# Side-chain changes in a minibinder against Vagococcus TnpV

The starting design is a 73-residue helical minibinder, and its target is the TnpV protein from Vagococcus, possibly a single domain of it. Nothing here is measured: all structures and effects on binding are computed.

Target: MEHSQLSVYETFNQISSSEEATIYWGKYGRLALSCLKEQAPDVYVKLVMTNKLTPWVHETNEWLTAHRLRLLNKALDAAPLPKEASIKEIADHHIKISASLEETITMELINKIQTTSFVSP

Starting design: DEDIDEILDFIKKAIKRLMKNFPKDKKIRKKMEKKVIKKAREMAEEKGIDDDLADVIIEVIKYLFKRIEKRNQ

In silico complex, binder last:
Amino acid sequence: MEHSQLSVYETFNQISSSEEATIYWGKYGRLALSCLKEQAPDVYVKLVMTNKLTPWVHETNEWLTAHRLRLLNKALDAAPLPKEASIKEIADHHIKISASLEETITMELINKIQTTSFVSP
Amino acid sequence: DEDIDEILDFIKKAIKRLMKNFPKDKKIRKKMEKKVIKKAREMAEEKGIDDDLADVIIEVIKYLFKRIEKRNQ
């Protein structure tokens, strides 16, 4: 009986939590980590055990940050602000666009985790 | 919202100064942009504005600086 030893999951969770606390994630890194844990906990465990969580989170944050900028530019091109728009009109426009972009990014991230998160280079 | 309007008024004033005295040196303009962003973020924190909304405000500052640079090319 090995009841006196920490389970693989308990030991793994301790290591994972320490690694997460020491890493600057960025907004989309935090989102990516949350979505990974919820949608594919087995993948999360694998990435921690193989020391690949930090690179994956970092790469995903960079990818989504750049992708958001591309989507924003596309949205602004499709619905351009008039030259004489006030600062408040510009801010209101960006707030509306931002809500739509965040929904799109979250759906795309979840889909990627569920369908292609293990296509390892 | 009155707190957001105060930040937008600060941005408006900063943009007016940039338009009036547009520096030729891109590095100076980038320093101005960073200072405006830093102050806007400080104001947002002081007013308790949610981080996501503060990020949109920063995005608006970046958009405005980019638009003014295009105008002066």

The binder sits on the target through helices 1 and 3. Binder Leu8, Lys12, Leu53, Val56, Val60, Tyr63 and Leu64 cover a target surface that includes Leu81, Ile87, Ile90, Ala91, His94 and Ile95. Binder Asp5, Asp52 and Glu59 form salt bridges with target Lys88, Lys27 and Arg68, respectively. Each variant alters the binder and is compared with the working design, the best so far.

## 1. Glutamate 59 to leucine, valine 60 to glutamine

In this variant, the predicted hold on the target is far weaker. Besides pairing with target Arg68, Glu59 touches Leu72 and hydrogen-bonds to His94, while Val60 rests against target Ala91 and His94. The variant has no reliable pose. Losing the charge and putting an amide in a nonpolar site could each be responsible.

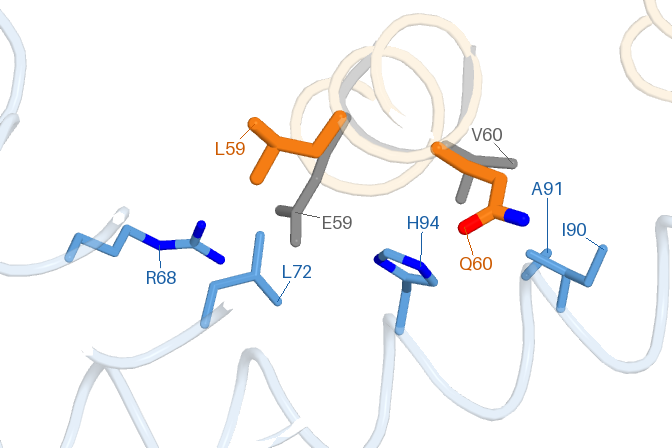
Glutamate 59 to leucine and valine 60 to glutamine, overlaid on the earlier pose near target Arg68 and His94, with old side chains gray, new ones orange and target residues blue. Throughout, dashed lines are the polar contacts of just the one model drawn; only those that persist from model to model count as bonds in the text.

## 2. Aspartate 55 to alanine, glutamate 59 to histidine

Our model estimates that this pair greatly diminishes binding, and it cannot place the binder confidently. Asp55 has no steady target contact, so suspicion falls on position 59, where histidine cannot supply a negative charge for target Arg68. The two effects are not separated here.

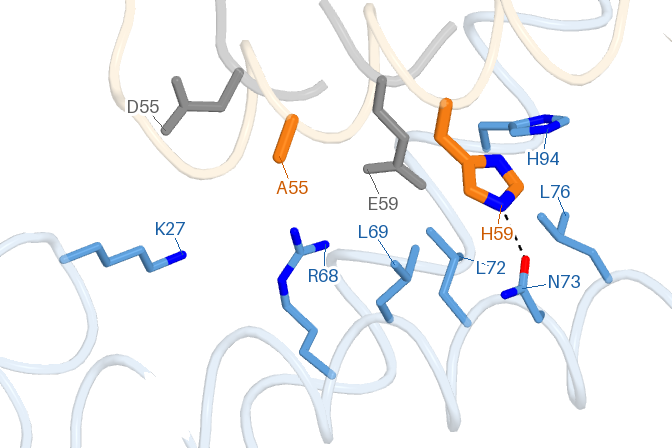
Aspartate 55 to alanine and glutamate 59 to histidine, with target Lys27, Arg68 and His94.

## 3. Isoleucine 4 to valine

Taken alone, this variant is expected to bind about as tightly as the working design, which stays unchanged. Neither side chain at this helix 1 position touches the target consistently, so removing a methyl group probably matters little.

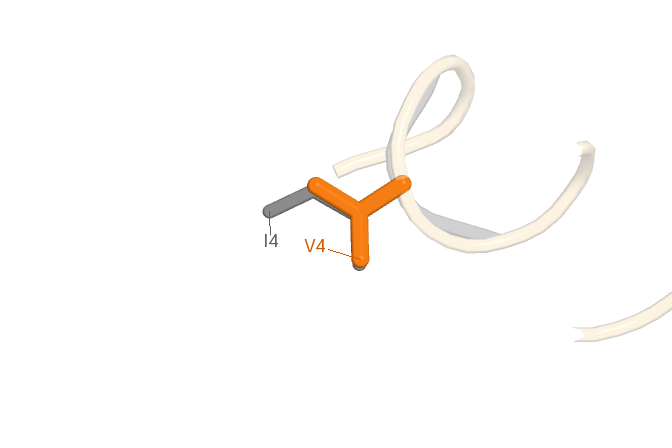
Isoleucine 4 to valine, with no target residue close enough to draw.

## 4. Leucine 64 to proline

The predicted consequence is greatly weakened binding. Leu64 lies against target Ile87, and with proline no dependable pose emerges. Proline lacks a backbone amide hydrogen, so it probably distorts helix 3 as well as removing leucine's nonpolar reach.

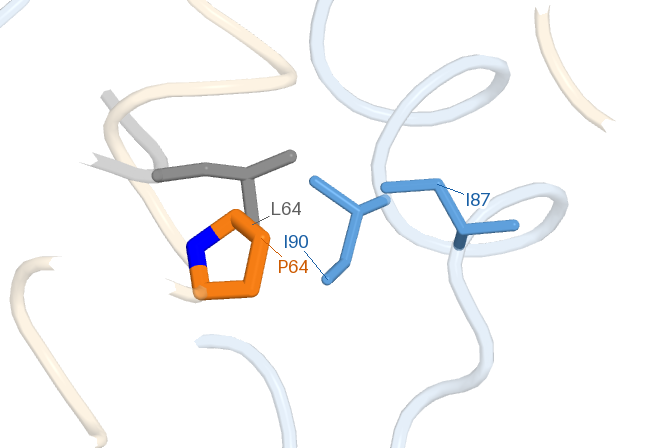
Leucine 64 to proline beside target Ile87 and Ile90.

## 5. Leucine 53 to phenylalanine

With phenylalanine, the computed hold on the target is weaker. Both residues contact target Ile95 from helix 3, so the contacts do not explain the loss. The rigid ring may fit less comfortably.

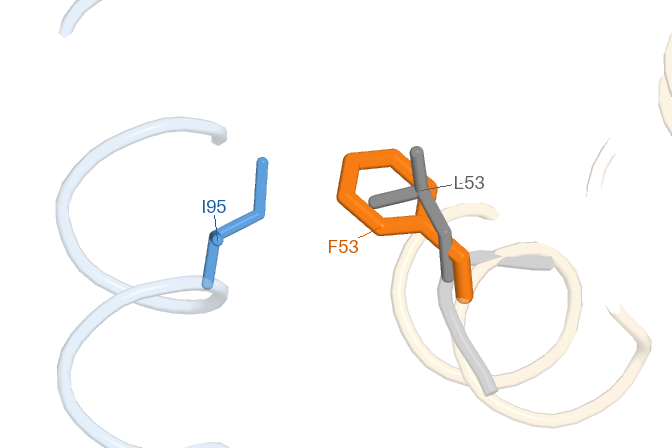
Leucine 53 to phenylalanine beside target Ile95.

## 6. Leucine 8 to glutamine, aspartate 52 to proline

The model estimates a sharp drop in binding and leaves the pose uncertain. In the working design, Leu8 nestles against target Ile87, Lys88 and Ala91, and Asp52 pairs with target Lys27. Glutamine makes a hydrophobic contact polar, while proline removes a charge and may strain helix 3. Either could do the damage.

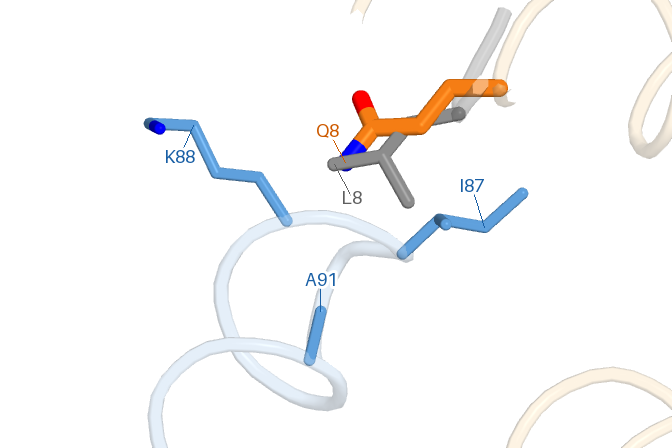
Leucine 8 to glutamine near target Ile87, Lys88 and Ala91.

## 7. Valine 56 to leucine

By prediction, this variant may well bind far less tightly than the working design. Val56 fits against target His94 and Ile95, whereas the leucine variant finds no convincing placement. Both are hydrophobic, which suggests that this site has little room for a longer side chain.

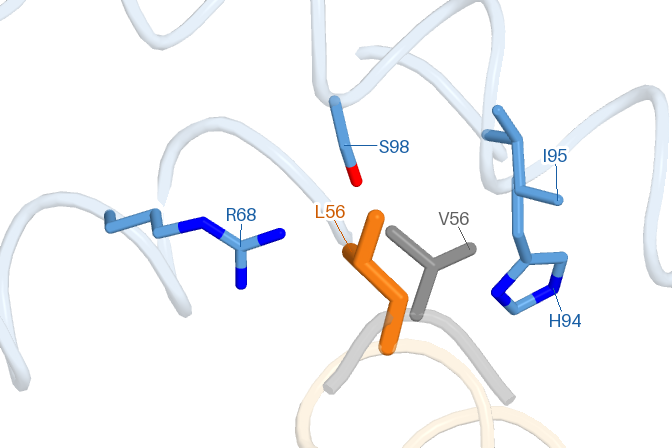
Valine 56 to leucine near target His94, Ile95 and Ser98.

## 8. Valine 56 to glutamine, valine 60 to serine

The modelled consequence is much weaker binding, without a trustworthy pose. The two valines sit a helical turn apart and together cover target Ala91, His94 and Ile95. Polar replacements are probably costly to bury there, and glutamine may also be too long, though neither change is isolated.

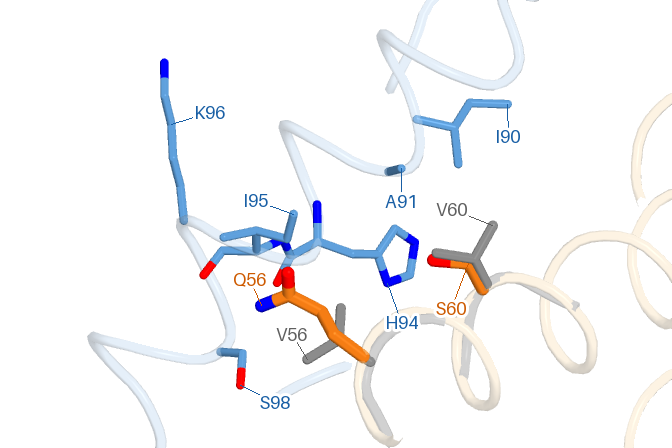
Valine 56 to glutamine and valine 60 to serine, overlaid on the earlier pose near target Ala91, His94 and Ile95.

## 9. Aspartate 52 to asparagine

In the asparagine variant, the predicted hold is essentially unchanged, and the working design keeps Asp52. The salt bridge to target Lys27 becomes a hydrogen bond. A similarly sized polar partner appears to be enough here, even without a charge.

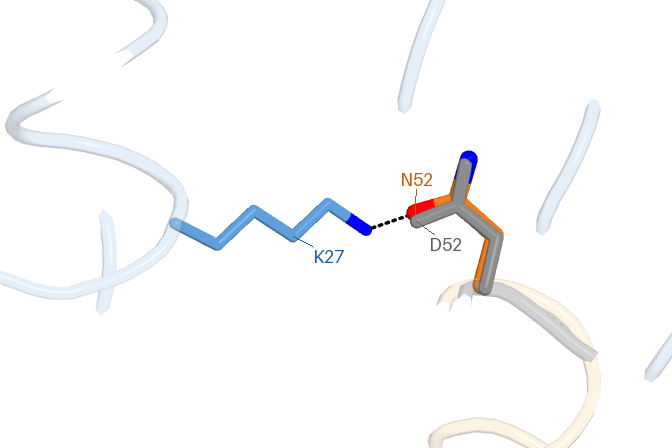
Aspartate 52 to asparagine beside target Lys27.

## 10. Glutamate 59 to methionine, tyrosine 63 to threonine

The model estimates that these changes severely diminish binding, and the binder's position becomes unclear. Methionine cannot form the salt bridge to target Arg68. Threonine is likely too small to replace the Tyr63 ring, which spans target Leu81, Ile90 and His94. Their separate costs are unknown.

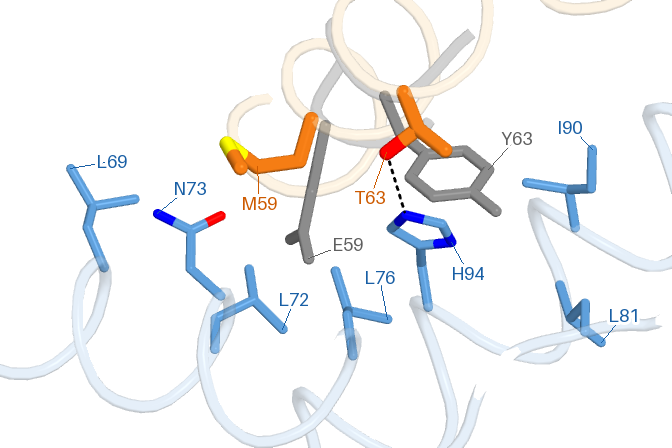
Glutamate 59 to methionine and tyrosine 63 to threonine near target Leu72, Leu81, Ile90 and His94.

## 11. Lysine 12 to glutamate, glutamate 59 to aspartate

This variant may well bind more tightly, according to the model, and it becomes the working design. Glu12 touches target Ile87 as lysine did. The shorter Asp59 keeps the target Arg68 salt bridge and Leu72 contact but no longer reaches His94, and binder Ile11 gains a contact with target Ile87. Neither change can be credited alone, but the hydrogen bond to His94 seems dispensable.

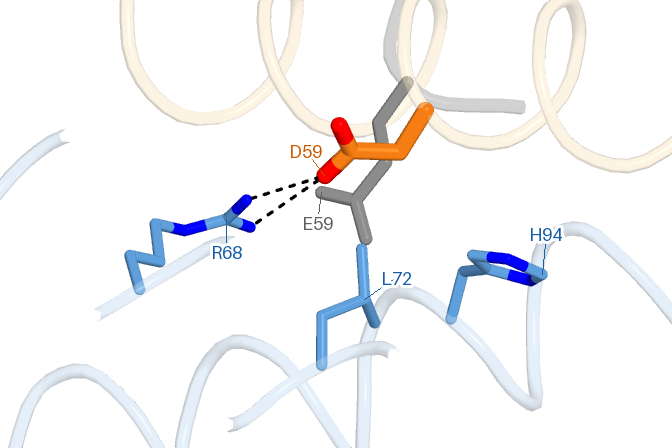
Glutamate 59 to aspartate with target Arg68, Leu72 and His94.

## 12. Valine 60 to isoleucine

The predicted consequence is strengthened binding, and Ile60 is carried forward. Isoleucine meets target Ile90, Ala91 and His94, just as valine does in the preceding working design, but its extra carbon may fill the space better. Elsewhere, binder Asp51 gains a contact with target Lys27 and a salt bridge with Arg30. Binder Asp52 approaches the like-charged target Glu102, and binder Leu8 leaves target Lys88, suggesting a small shift in seating.

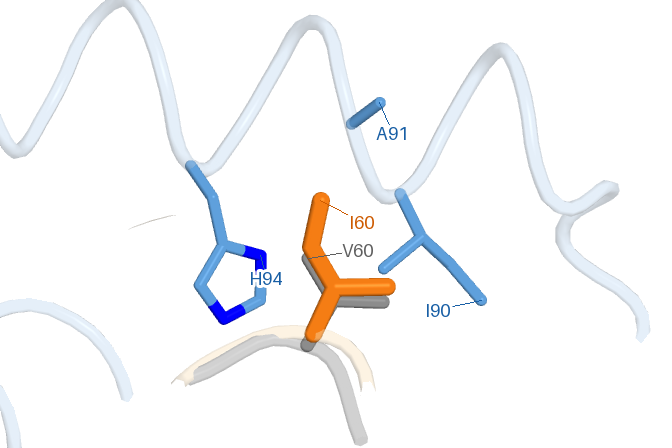
Valine 60 to isoleucine against target Ile90, Ala91 and His94.

## 13. Aspartate 52 to tryptophan, tyrosine 63 to valine

Here the computed hold is far weaker, with no well-defined pose. Bulky tryptophan replaces a small polar residue lying by target Lys27 and Glu102. Valine takes away the ring covering target Leu81, Ile90 and His94. Both variants that shrink Tyr63 fare badly, but each carries a second change.

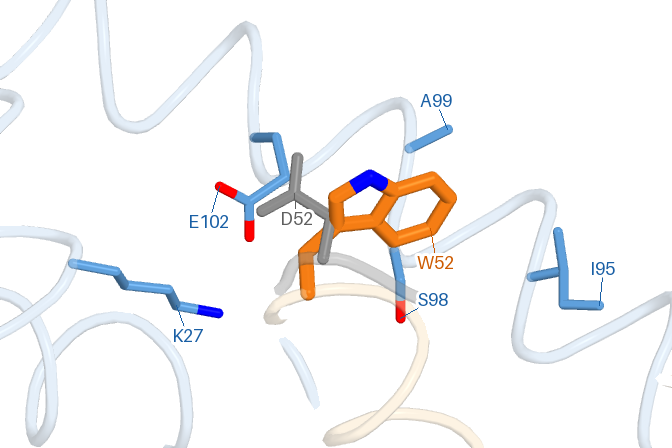
Aspartate 52 to tryptophan near target Lys27 and Glu102.

## 14. Isoleucine 11 to valine

The model estimates that this change diminishes binding. Val11 still touches target Ile87, as Ile11 does, so no contact disappears. The smaller side chain may pack more loosely against the target or within the binder.

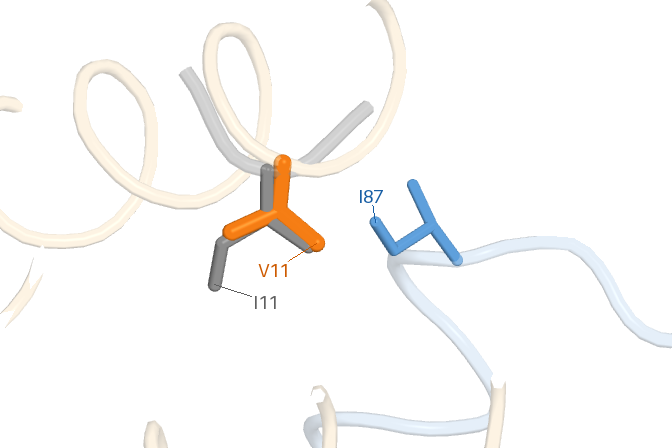
Isoleucine 11 to valine beside target Ile87.

## 15. Aspartate 59 to leucine, arginine 67 to glutamine

This variant is expected to bind much less tightly than the working design, and its placement is unresolved. Leucine removes the charge facing target Arg68. Arg67, on helix 3, hydrogen-bonds to the backbone of target loop residues Lys83 and Ala85, which the shorter glutamine may not reach. Either loss could contribute.

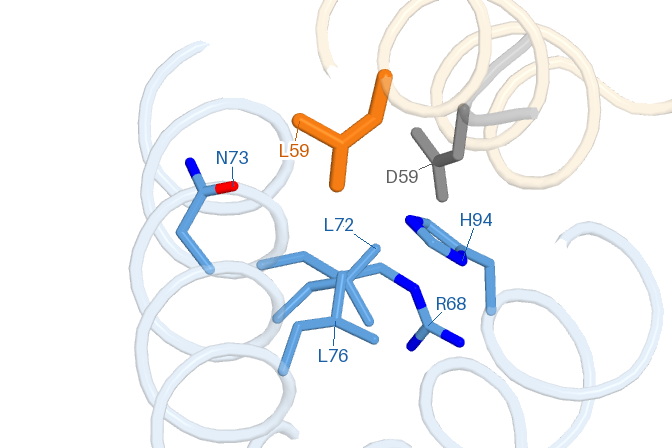
Aspartate 59 to leucine near target Arg68 and Leu72.

## 16. Aspartate 59 to histidine

The predicted consequence is drastically weakened binding. Asp59 engages target Arg68 and Leu72, while the histidine variant yields no credible pose. This time position 59 changes alone. Every variant lacking an acid here fares badly, which points to the Arg68 salt bridge as an anchor.

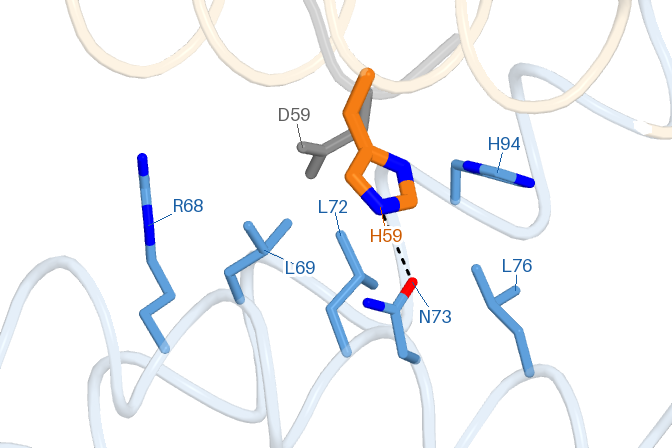
Aspartate 59 to histidine near target Arg68, Leu72 and His94.

## 17. Glutamate 2 to arginine

In the arginine variant, the predicted hold is stronger, and it becomes the working design. Glu2, in the loop before helix 1, has no steady target contact, whereas Arg2 forms a salt bridge with target Asp92. The new pairing apparently outweighs the accompanying loss of the bridge between binder Asp5 and target Lys88.

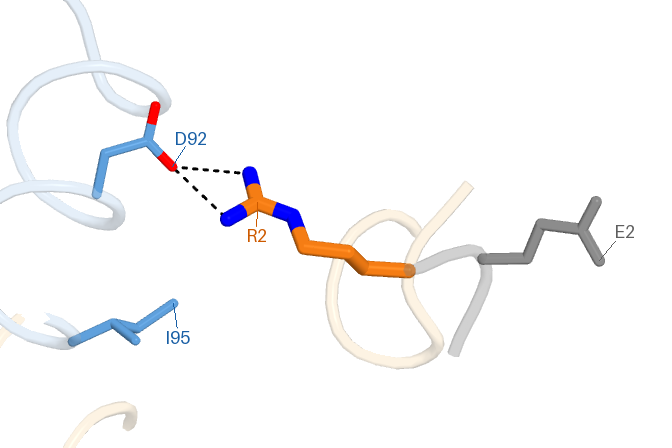
Glutamate 2 to arginine near target Asp92 and Ile95.

## The final design

The best design overall carries glutamate 2 to arginine, lysine 12 to glutamate, glutamate 59 to aspartate and valine 60 to isoleucine. It is predicted to bind far better than the start, with a confidently modelled interface.

Final design: DRDIDEILDFIEKAIKRLMKNFPKDKKIRKKMEKKVIKKAREMAEEKGIDDDLADVIIDIIKYLFKRIEKRNQ

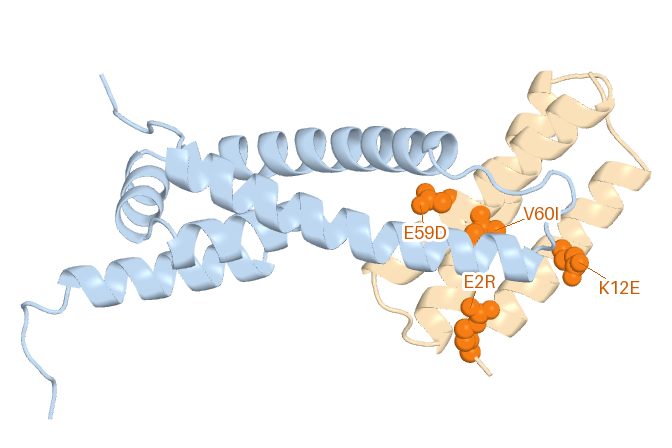
The whole final complex, with the target pale blue, the binder pale orange and the changed side chains as orange spheres.

## What this target wants from a binder

The predictions favor closely fitted hydrophobic side chains along the target helix running from Ile87 to Ile95. On the binder, that means isoleucine over valine at 11 and 60, leucine over phenylalanine at 53, and valine over leucine at 56. Leu8, Tyr63 and Leu64 complete this surface, although they are tested only in pairs or with proline.

Around that surface, the predictions favor an acid at binder position 59 for target Arg68 and arginine at 2 for target Asp92. Aspartate or asparagine serves at 52, opposite target Lys27. The final model also has binder Asp51 and Asp55 pairing with target Arg30 and Lys27, respectively, and binder Arg67 and Arg71 bonding to the target backbone at Lys83, though their individual worth is untested.

The predictions argue against losing the acid at 59, lengthening the side chain at 56 or putting proline in helix 3. Less certainly, they disfavor shrinking Tyr63 or placing polar residues at 8, 56 and 60.